# A Nanobody Against the Strand and Helix Surface of lmo0166

A phenylalanine on a beta strand marks this site on the UPF0213 protein lmo0166, offering a partner both an aromatic ring and an accessible stretch of backbone. Around it lie aliphatic side chains and helices rich in charged residues.

The target sequence is: MAKASEHFFYVLKCSDNSYYGGYTTDVLRREAEHNAGIRCKYTKTRRPVKVIHFEKFETRSEATKAEAAFKKLSRKNKDAYLIQREEESE

The binder, a nanobody, starts as: EVQLVESGGGLVQPGGSLTLSCAASGFTFRISFMAWYRQAPGKKRELVAGINSGGETSYMDSVKGRFTISRDNAKNSVYLQMNSLRAEDTAVYYCAAFLASTDINEYWGQGTLVTVSS

Modelled complex:
Amino acid sequence: MAKASEHFFYVLKCSDNSYYGGYTTDVLRREAEHNAGIRCKYTKTRRPVKVIHFEKFETRSEATKAEAAFKKLSRKNKDAYLIQREEESE
Amino acid sequence: EVQLVESGGGLVQPGGSLTLSCAASGFTFRISFMAWYRQAPGKKRELVAGINSGGETSYMDSVKGRFTISRDNAKNSVYLQMNSLRAEDTAVYYCAAFLASTDINEYWGQGTLVTVSS
Repeated sequence: MAKASEHFFYVLKCSDNSYYGGYTTDVLRREAEHNAGIRCKYTKTRRPVKVIHFEKFETRSEATKAEAAFKKLSRKNKDAYLIQREEESE
Repeated sequence: EVQLVESGGGLVQPGGSLTLSCAASGFTFRISFMAWYRQAPGKKRELVAGINSGGETSYMDSVKGRFTISRDNAKNSVYLQMNSLRAEDTAVYYCAAFLASTDINEYWGQGTLVTVSS
């Protein structure tokens, strides 16, 4: 049987200090794609970008739910999420 | 005061192995995202491997199966085990931290040189 895919929610810090949240099966490959200007208008003009956070999930649905929830947060609440992530995930 | 201190670099033959260490202080290490970057002469700094607070990892394609990032929260340290080294791995390796306990800022060590040469 094929090995199960990994499912990640990830966060980039962009060159303008904004955050970009996304879903991927391979975080470092996706970061390289962002820095090459591939498949994201938001980050294309805000390069270079750096991964500052990722979380692994059992399913794509769980990971994309985390992504959607993060995207809705204000900057203050995004900062709070990143600071307090340990307390919420074990 | 945040400090990241790399060690373990050196000269090694192709096919050899090295273990890099990064000792961290001045922040809550166990909740941090940690990474190794490298920069070869005349090249841009590139992300090699990352590890989150829960110990989950991701690697650049060219090092998959050869390099392993790990962390020891009791020692406030992150490691990079490098096996099957190639000349193209020659670079200064930097430890990086992205801190949750301050404004989200990036901090870097001074780097440790790895030279892969006959």

All structures and changes in binding described here come from prediction, not measurement. Residues are numbered sequentially along each chain, without an antibody numbering scheme. Each round makes its replacements in the baseline, the best design up to that point.

In the starting model, the nanobody's CDR2 lies against that phenylalanine, target Phe54. CDR1 and CDR3 cover target Ile52 and reach the helix bearing Leu82, Ile83 and Glu86. Framework residues Asp61 and Lys64 form salt bridges with target Arg29 and Asp26.

## The strand around target Phe54

Round 1 makes the CDR2 replacement N52M, and predicted affinity decreases sharply. Binder Asn52 rests against target Phe54 and hydrogen bonds to its backbone, whereas the methionine variant cannot be placed reliably on the target. A longer side chain with no amide probably cannot reproduce that bond.

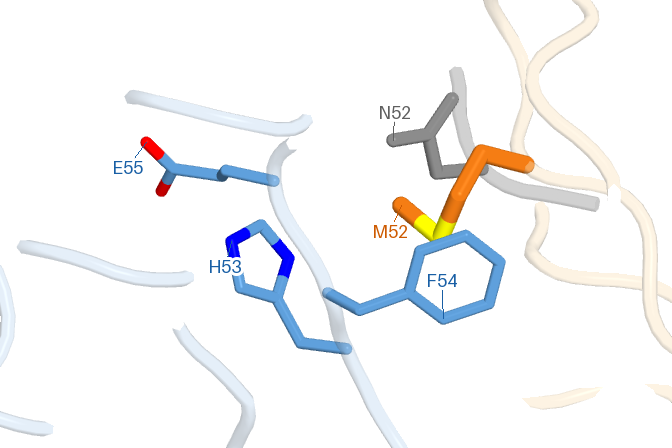
N52M is shown with the old side chain in gray, the new one in orange, and target His53, Phe54 and Glu55 in blue. Only one of the repeated predictions is pictured each time, with dashes for its possible hydrogen bonds; the text goes by what most predictions agree on, which may be fewer bonds.

In round 2, R30Y+N52L is predicted to be very harmful. Arg30 in CDR1 has no lasting contact to lose, but leucine again removes the amide that bonds to target Phe54, and the complex becomes uncertain. Losing Asn52 is the likelier cause, although the two replacements are not separated.

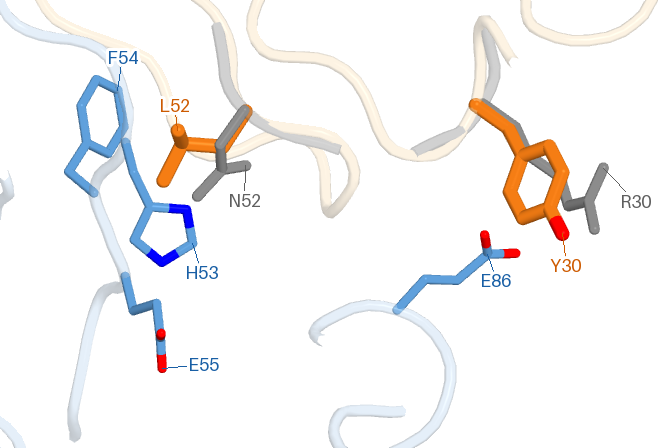
R30Y+N52L is overlaid on the baseline pose beside target His53, Phe54, Glu55 and Glu86.

Round 3 tries R30L+Y59R, with a large decrease in predicted affinity. Binder Arg30 is not steadily engaged, and Tyr59 in CDR2 only grazes target Asp26 and Leu28, yet the variant has no dependable binding geometry. These sparse contacts do not explain the loss.

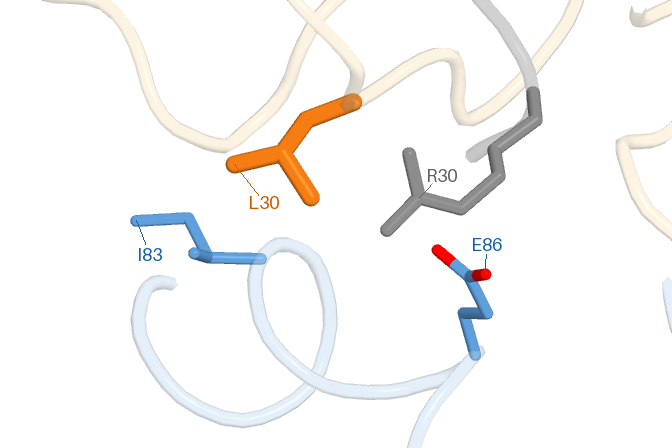
R30L is superimposed on the baseline pose near target Ile83 and Glu86.

F33R+N105G, in round 4, is predicted to be strongly harmful. Phe33 in CDR1 covers target Val51, Ile52 and Phe54, while Asn105 in CDR3 merely brushes target Lys13. No convincing complex forms after the change. A charge on this nonpolar patch is a plausible cause, though glycine may also loosen CDR3.

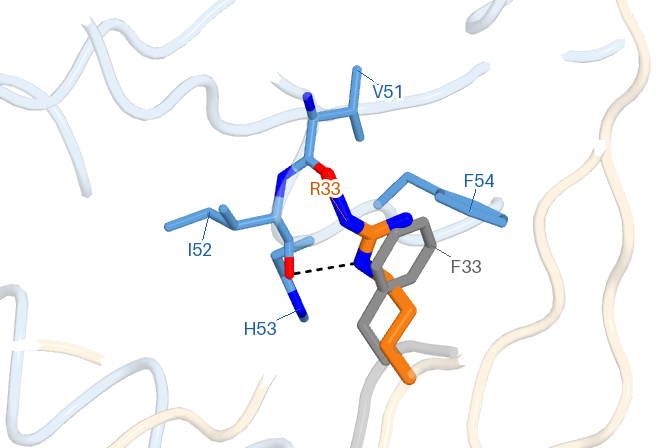
F33R appears with target Val51, Ile52, His53 and Phe54.

## The acidic helix

Round 5 introduces I31Y in CDR1 and is predicted to be harmless, with affinity about unchanged. Binder Ile31 touches target Glu86, and tyrosine extends to Glu87 as well. Binder Ala100 gains a backbone hydrogen bond to Glu86 and takes over the contact with target Leu82 from binder Ile104. The rearrangement brings no evident advantage and is not kept.

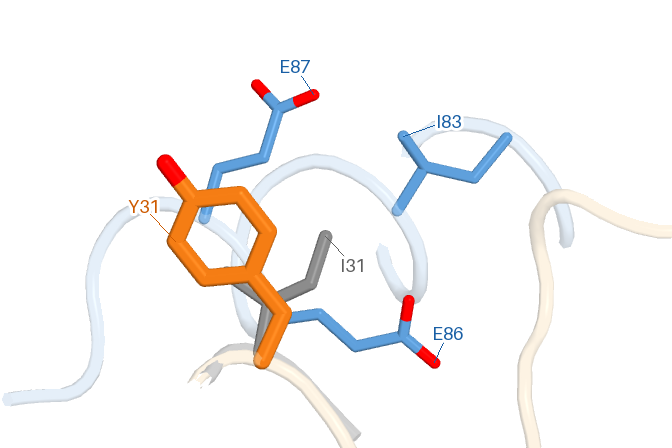
I31Y is drawn beside target Ile83, Glu86 and Glu87.

With I31R+I51F in round 6, predicted affinity decreases. Binder Arg31 also reaches target Glu86 and Glu87. In CDR2, however, Phe51 lacks the faint contact of Ile51 with target Phe54, and Ser58 loses its hydrogen bond to the backbone of target Leu28. The bulkier ring may distort CDR2, but this pair alone cannot assign the blame.

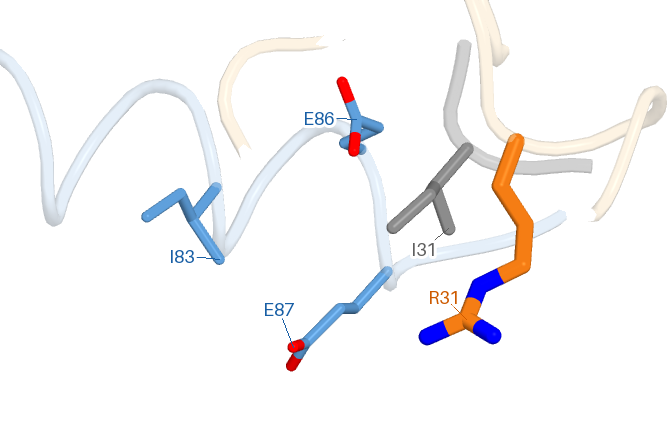
I31R is shown near target Ile83, Glu86 and Glu87.

## The nonpolar patch and its borders

Round 7 changes CDR3 with F98I+A100I, and predicted affinity decreases steeply. In the baseline, Phe98 lies against target Lys50 and Ile52, and Ala100 against target Ile83. The variant finds no well-defined position. Losing the flat ring, crowding the helix with a branched side chain, or both could account for this.

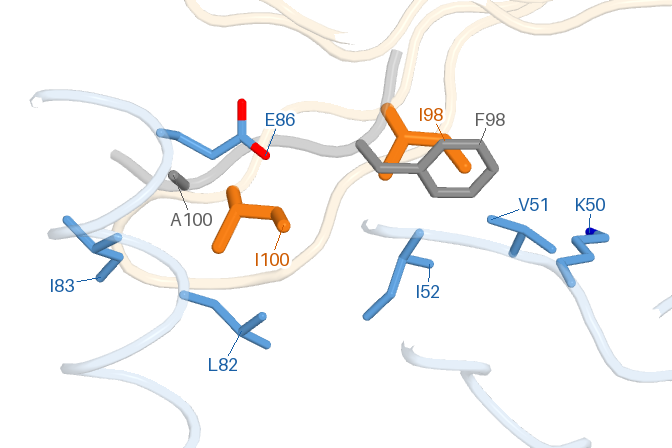
F98I+A100I appears among target Lys50, Ile52, Leu82, Ile83 and Glu86.

In round 8, the CDR2 replacement S58D is predicted to be very harmful. Binder Ser58 hydrogen bonds to the backbone of target Leu28 and touches Phe54, but with aspartate the docking is unreliable. The new carboxylate may be repelled by nearby target Asp26.

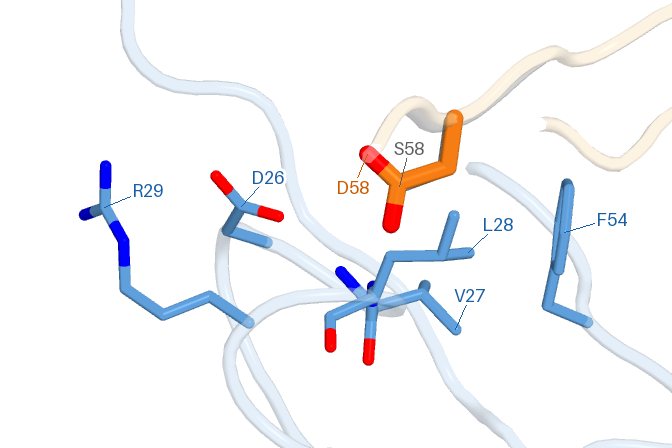
S58D is laid onto the baseline pose beside target Asp26, Val27, Leu28, Arg29 and Phe54.

A100P follows in round 9, and predicted affinity decreases greatly. Binder Ala100 sits against target Ile83, while the proline variant yields no trustworthy complex. Proline restricts the backbone and removes its amide hydrogen, so CDR3 may no longer fit along the helix. The starting design remains the baseline.

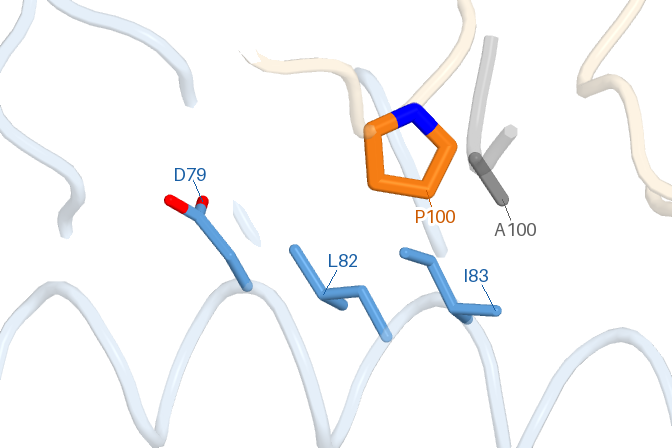
A100P is drawn with target Asp79, Leu82 and Ile83.

Round 10 combines F33L+I104V, which is predicted to be helpful and becomes the baseline. Binder Leu33 retains target Ile52 and Phe54 but releases Val51. In CDR3, Val104 keeps the backbone hydrogen bond to target Lys13 and the contact with Ile52, giving up Tyr19 and Leu82.

Meanwhile binder Ala100 gains target Leu82 and a backbone hydrogen bond to Glu86, and binder Asp103 bonds to target Tyr19. Smaller side chains that remain nonpolar may let the loops settle more comfortably, although neither replacement can be credited alone.

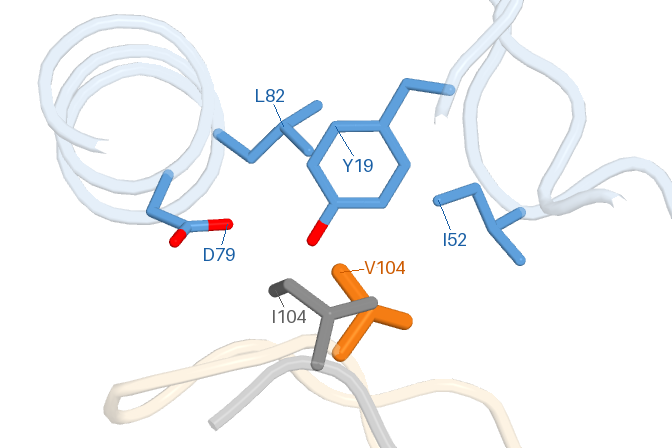
I104V is shown with target Tyr19, Ile52, Asp79 and Leu82.

## CDR2 and the target backbone

Round 11 makes S58A, and predicted affinity decreases. Without the serine hydroxyl, the binder loses its hydrogen bond to the backbone of target Leu28, and alanine only skims Val27, Leu28 and Phe54. Since the size change is small, the missing bond is the simplest explanation.

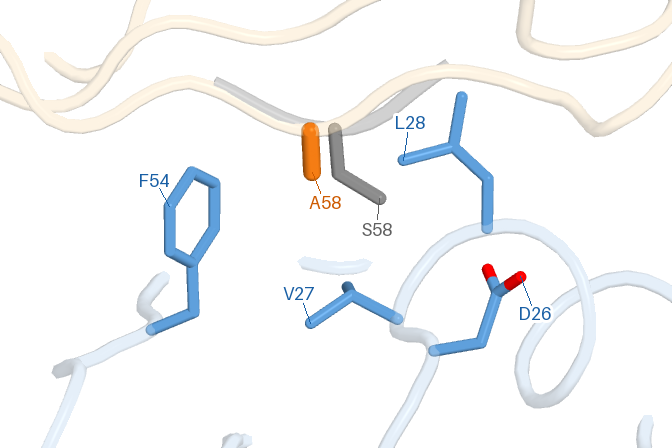
S58A appears beside target Asp26, Val27, Leu28 and Phe54.

E56W, in round 12, is predicted to be severely harmful. Binder Glu56 lies along target Lys56 and hydrogen bonds to its backbone. Tryptophan touches target Glu55 and Lys56 but makes no such bond, and binder Asp103 loses its links to target Tyr19 and Arg75. Added surface seems a poor substitute for a well-placed hydrogen bond acceptor.

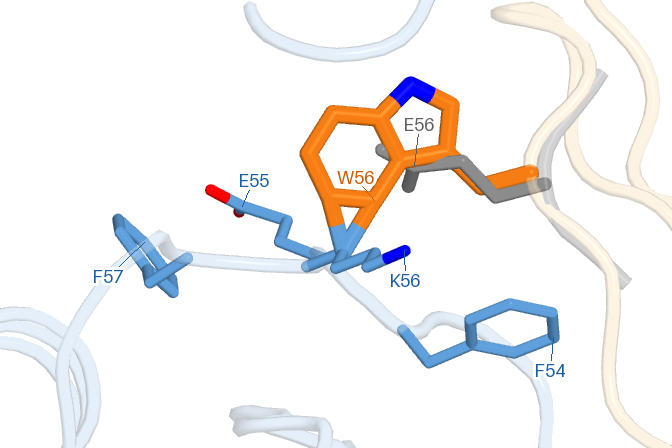
E56W is drawn against target Phe54, Glu55, Lys56 and Phe57.

## Charged residues across the interface

Round 13 tests I31R alone, and predicted affinity increases, so it joins F33L+I104V in the baseline. Before the change, binder Ile31 contacts target Glu86 and Glu90; arginine lies against Glu86 and Glu87. Binder Leu99 and Ser101 also engage this helix, while Asp103 lets go of target Tyr19 and Arg75.

A positive charge plausibly suits these glutamates, even though Arg31 shows no salt bridge. The result casts suspicion on I51F in round 6, with the caveat that the baseline has since changed.

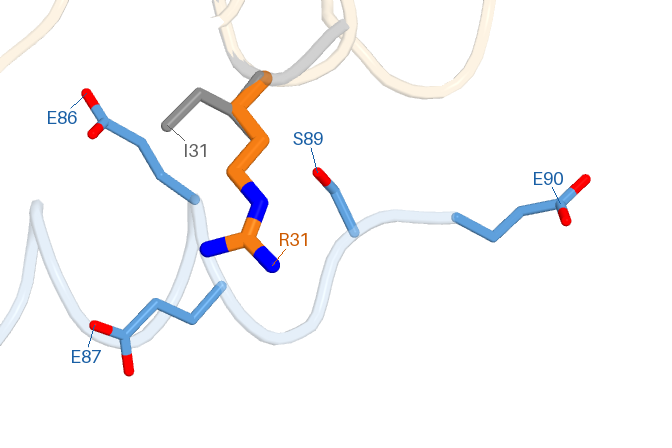
I31R is shown with target Glu86, Glu87, Ser89 and Glu90.

In round 14, S58K+A100V brings a large decrease in predicted affinity. Binder Lys58 forms a salt bridge with target Glu6 and touches Phe8 and Phe54, but abandons the Leu28 backbone. Binder Val100 adds target Ile83 to its Leu82 contact while losing the backbone hydrogen bond to Glu86. The new contacts apparently fail to repay the lost bonds.

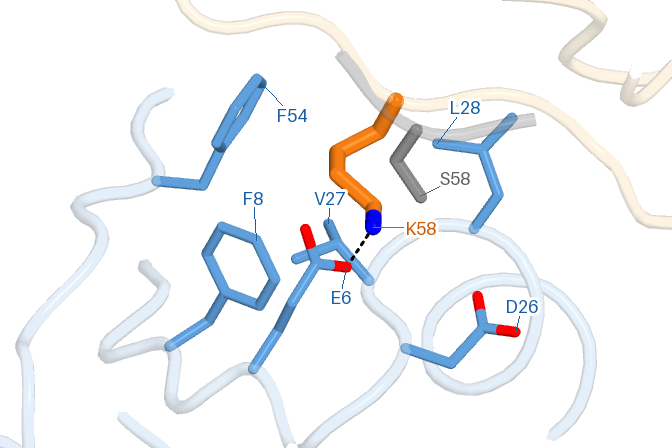
S58K appears with target Glu6, Phe8, Leu28 and Phe54.

Round 15 pairs S58D+A100R and is predicted to be harmful. Binder Asp58 hydrogen bonds to the backbone of target Val27 and Leu28, but sits close to Asp26. Binder Arg100 preserves alanine's contacts and adds target Ile83, a hydrogen bond to Tyr19 and a salt bridge with Asp79, but approaches Arg75. Each new charge thus meets a like charge, and repulsion or the cost of shedding water may outweigh the gains.

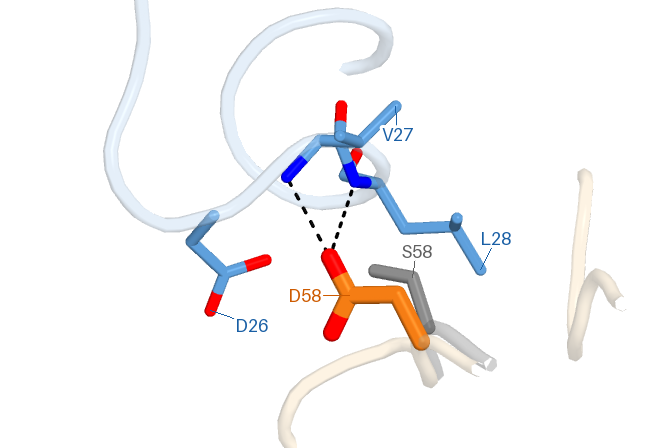
S58D is drawn beside target Asp26, Val27 and Leu28.

With L33R in round 16, predicted affinity decreases drastically. Binder Leu33 covers target Ile52 and Phe54, and arginine leaves the nanobody without a credible placement. This isolates the arginine tried in round 4 and supports the inference that the patch needs a nonpolar partner.

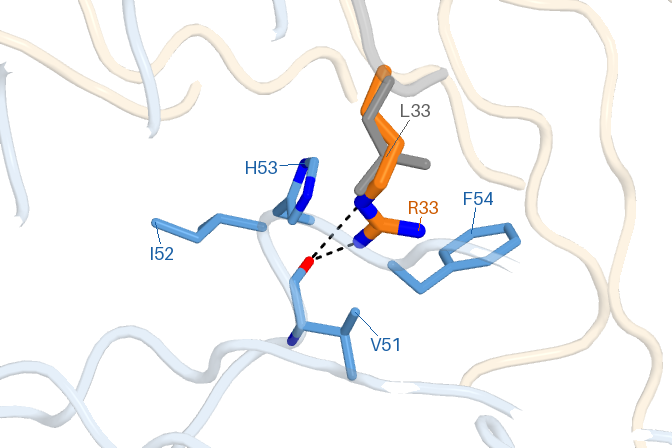
L33R is shown against target Val51, Ile52, His53 and Phe54.

Round 17 makes G54R+S101G, which is predicted to be helpful and is kept. Gly54 in CDR2 has no stable contact, whereas arginine reaches target Ser89 and hydrogen bonds to the backbone of Arg85, despite their like charges. In CDR3, Ser101 gives up its packing against target Ile83 and its hydrogen bonds to Glu86, leaving glycine only lightly in touch. The new link to the helix may outweigh these losses, or glycine may relieve loop strain; the pair does not distinguish them.

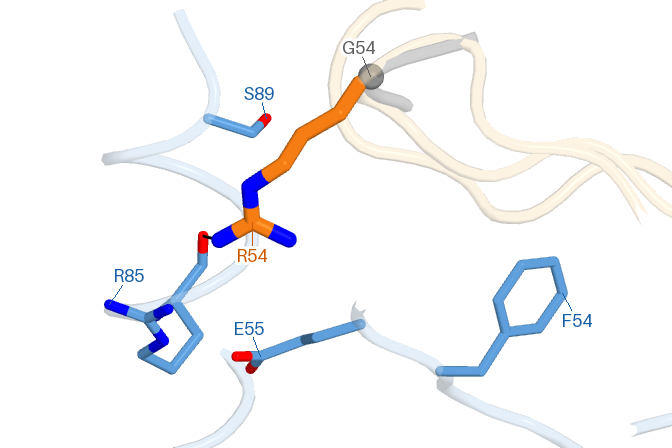
Binder G54R appears with target Phe54, Glu55, Arg85 and Ser89.

## The assembled interface

The best design carries I31R+F33L+G54R+S101G+I104V. Its interface is modelled with confidence, and its predicted affinity is far above that of the start.

Its sequence is: EVQLVESGGGLVQPGGSLTLSCAASGFTFRRSLMAWYRQAPGKKRELVAGINSRGETSYMDSVKGRFTISRDNAKNSVYLQMNSLRAEDTAVYYCAAFLAGTDVNEYWGQGTLVTVSS

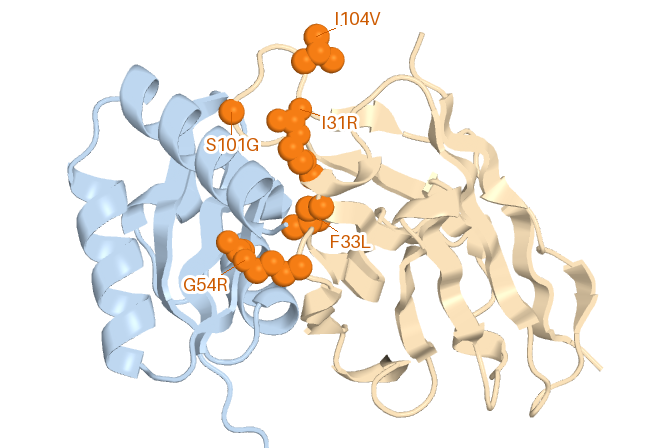
The whole complex shows the target in pale blue and the binder in pale orange, with side chains that differ from the start as orange spheres.

The predictions favor a binder that hydrogen bonds to the target backbone through polar CDR2 side chains: Asn52 to target Phe54, Glu56 to target Lys56, and Ser58 to target Leu28. They also favor nonpolar cover around target Ile52, supplied by binder Leu33, Phe98 and a small Ala100, with Leu33 and Val104 supported only as a pair. Along the acidic helix, arginine is favored at binder position 31, and at position 54 in combination with Gly101. Salt bridges complete the rim, from binder Arg30, Asp61, Lys64 and Glu106.

The changes to avoid, by the same predictions, are arginine at binder position 33, proline at 100, a charge at 58, and nonpolar substitutes for the side chains that bond to the target backbone. Larger residues at 100 appear only in unfavorable designs, even when they add contacts.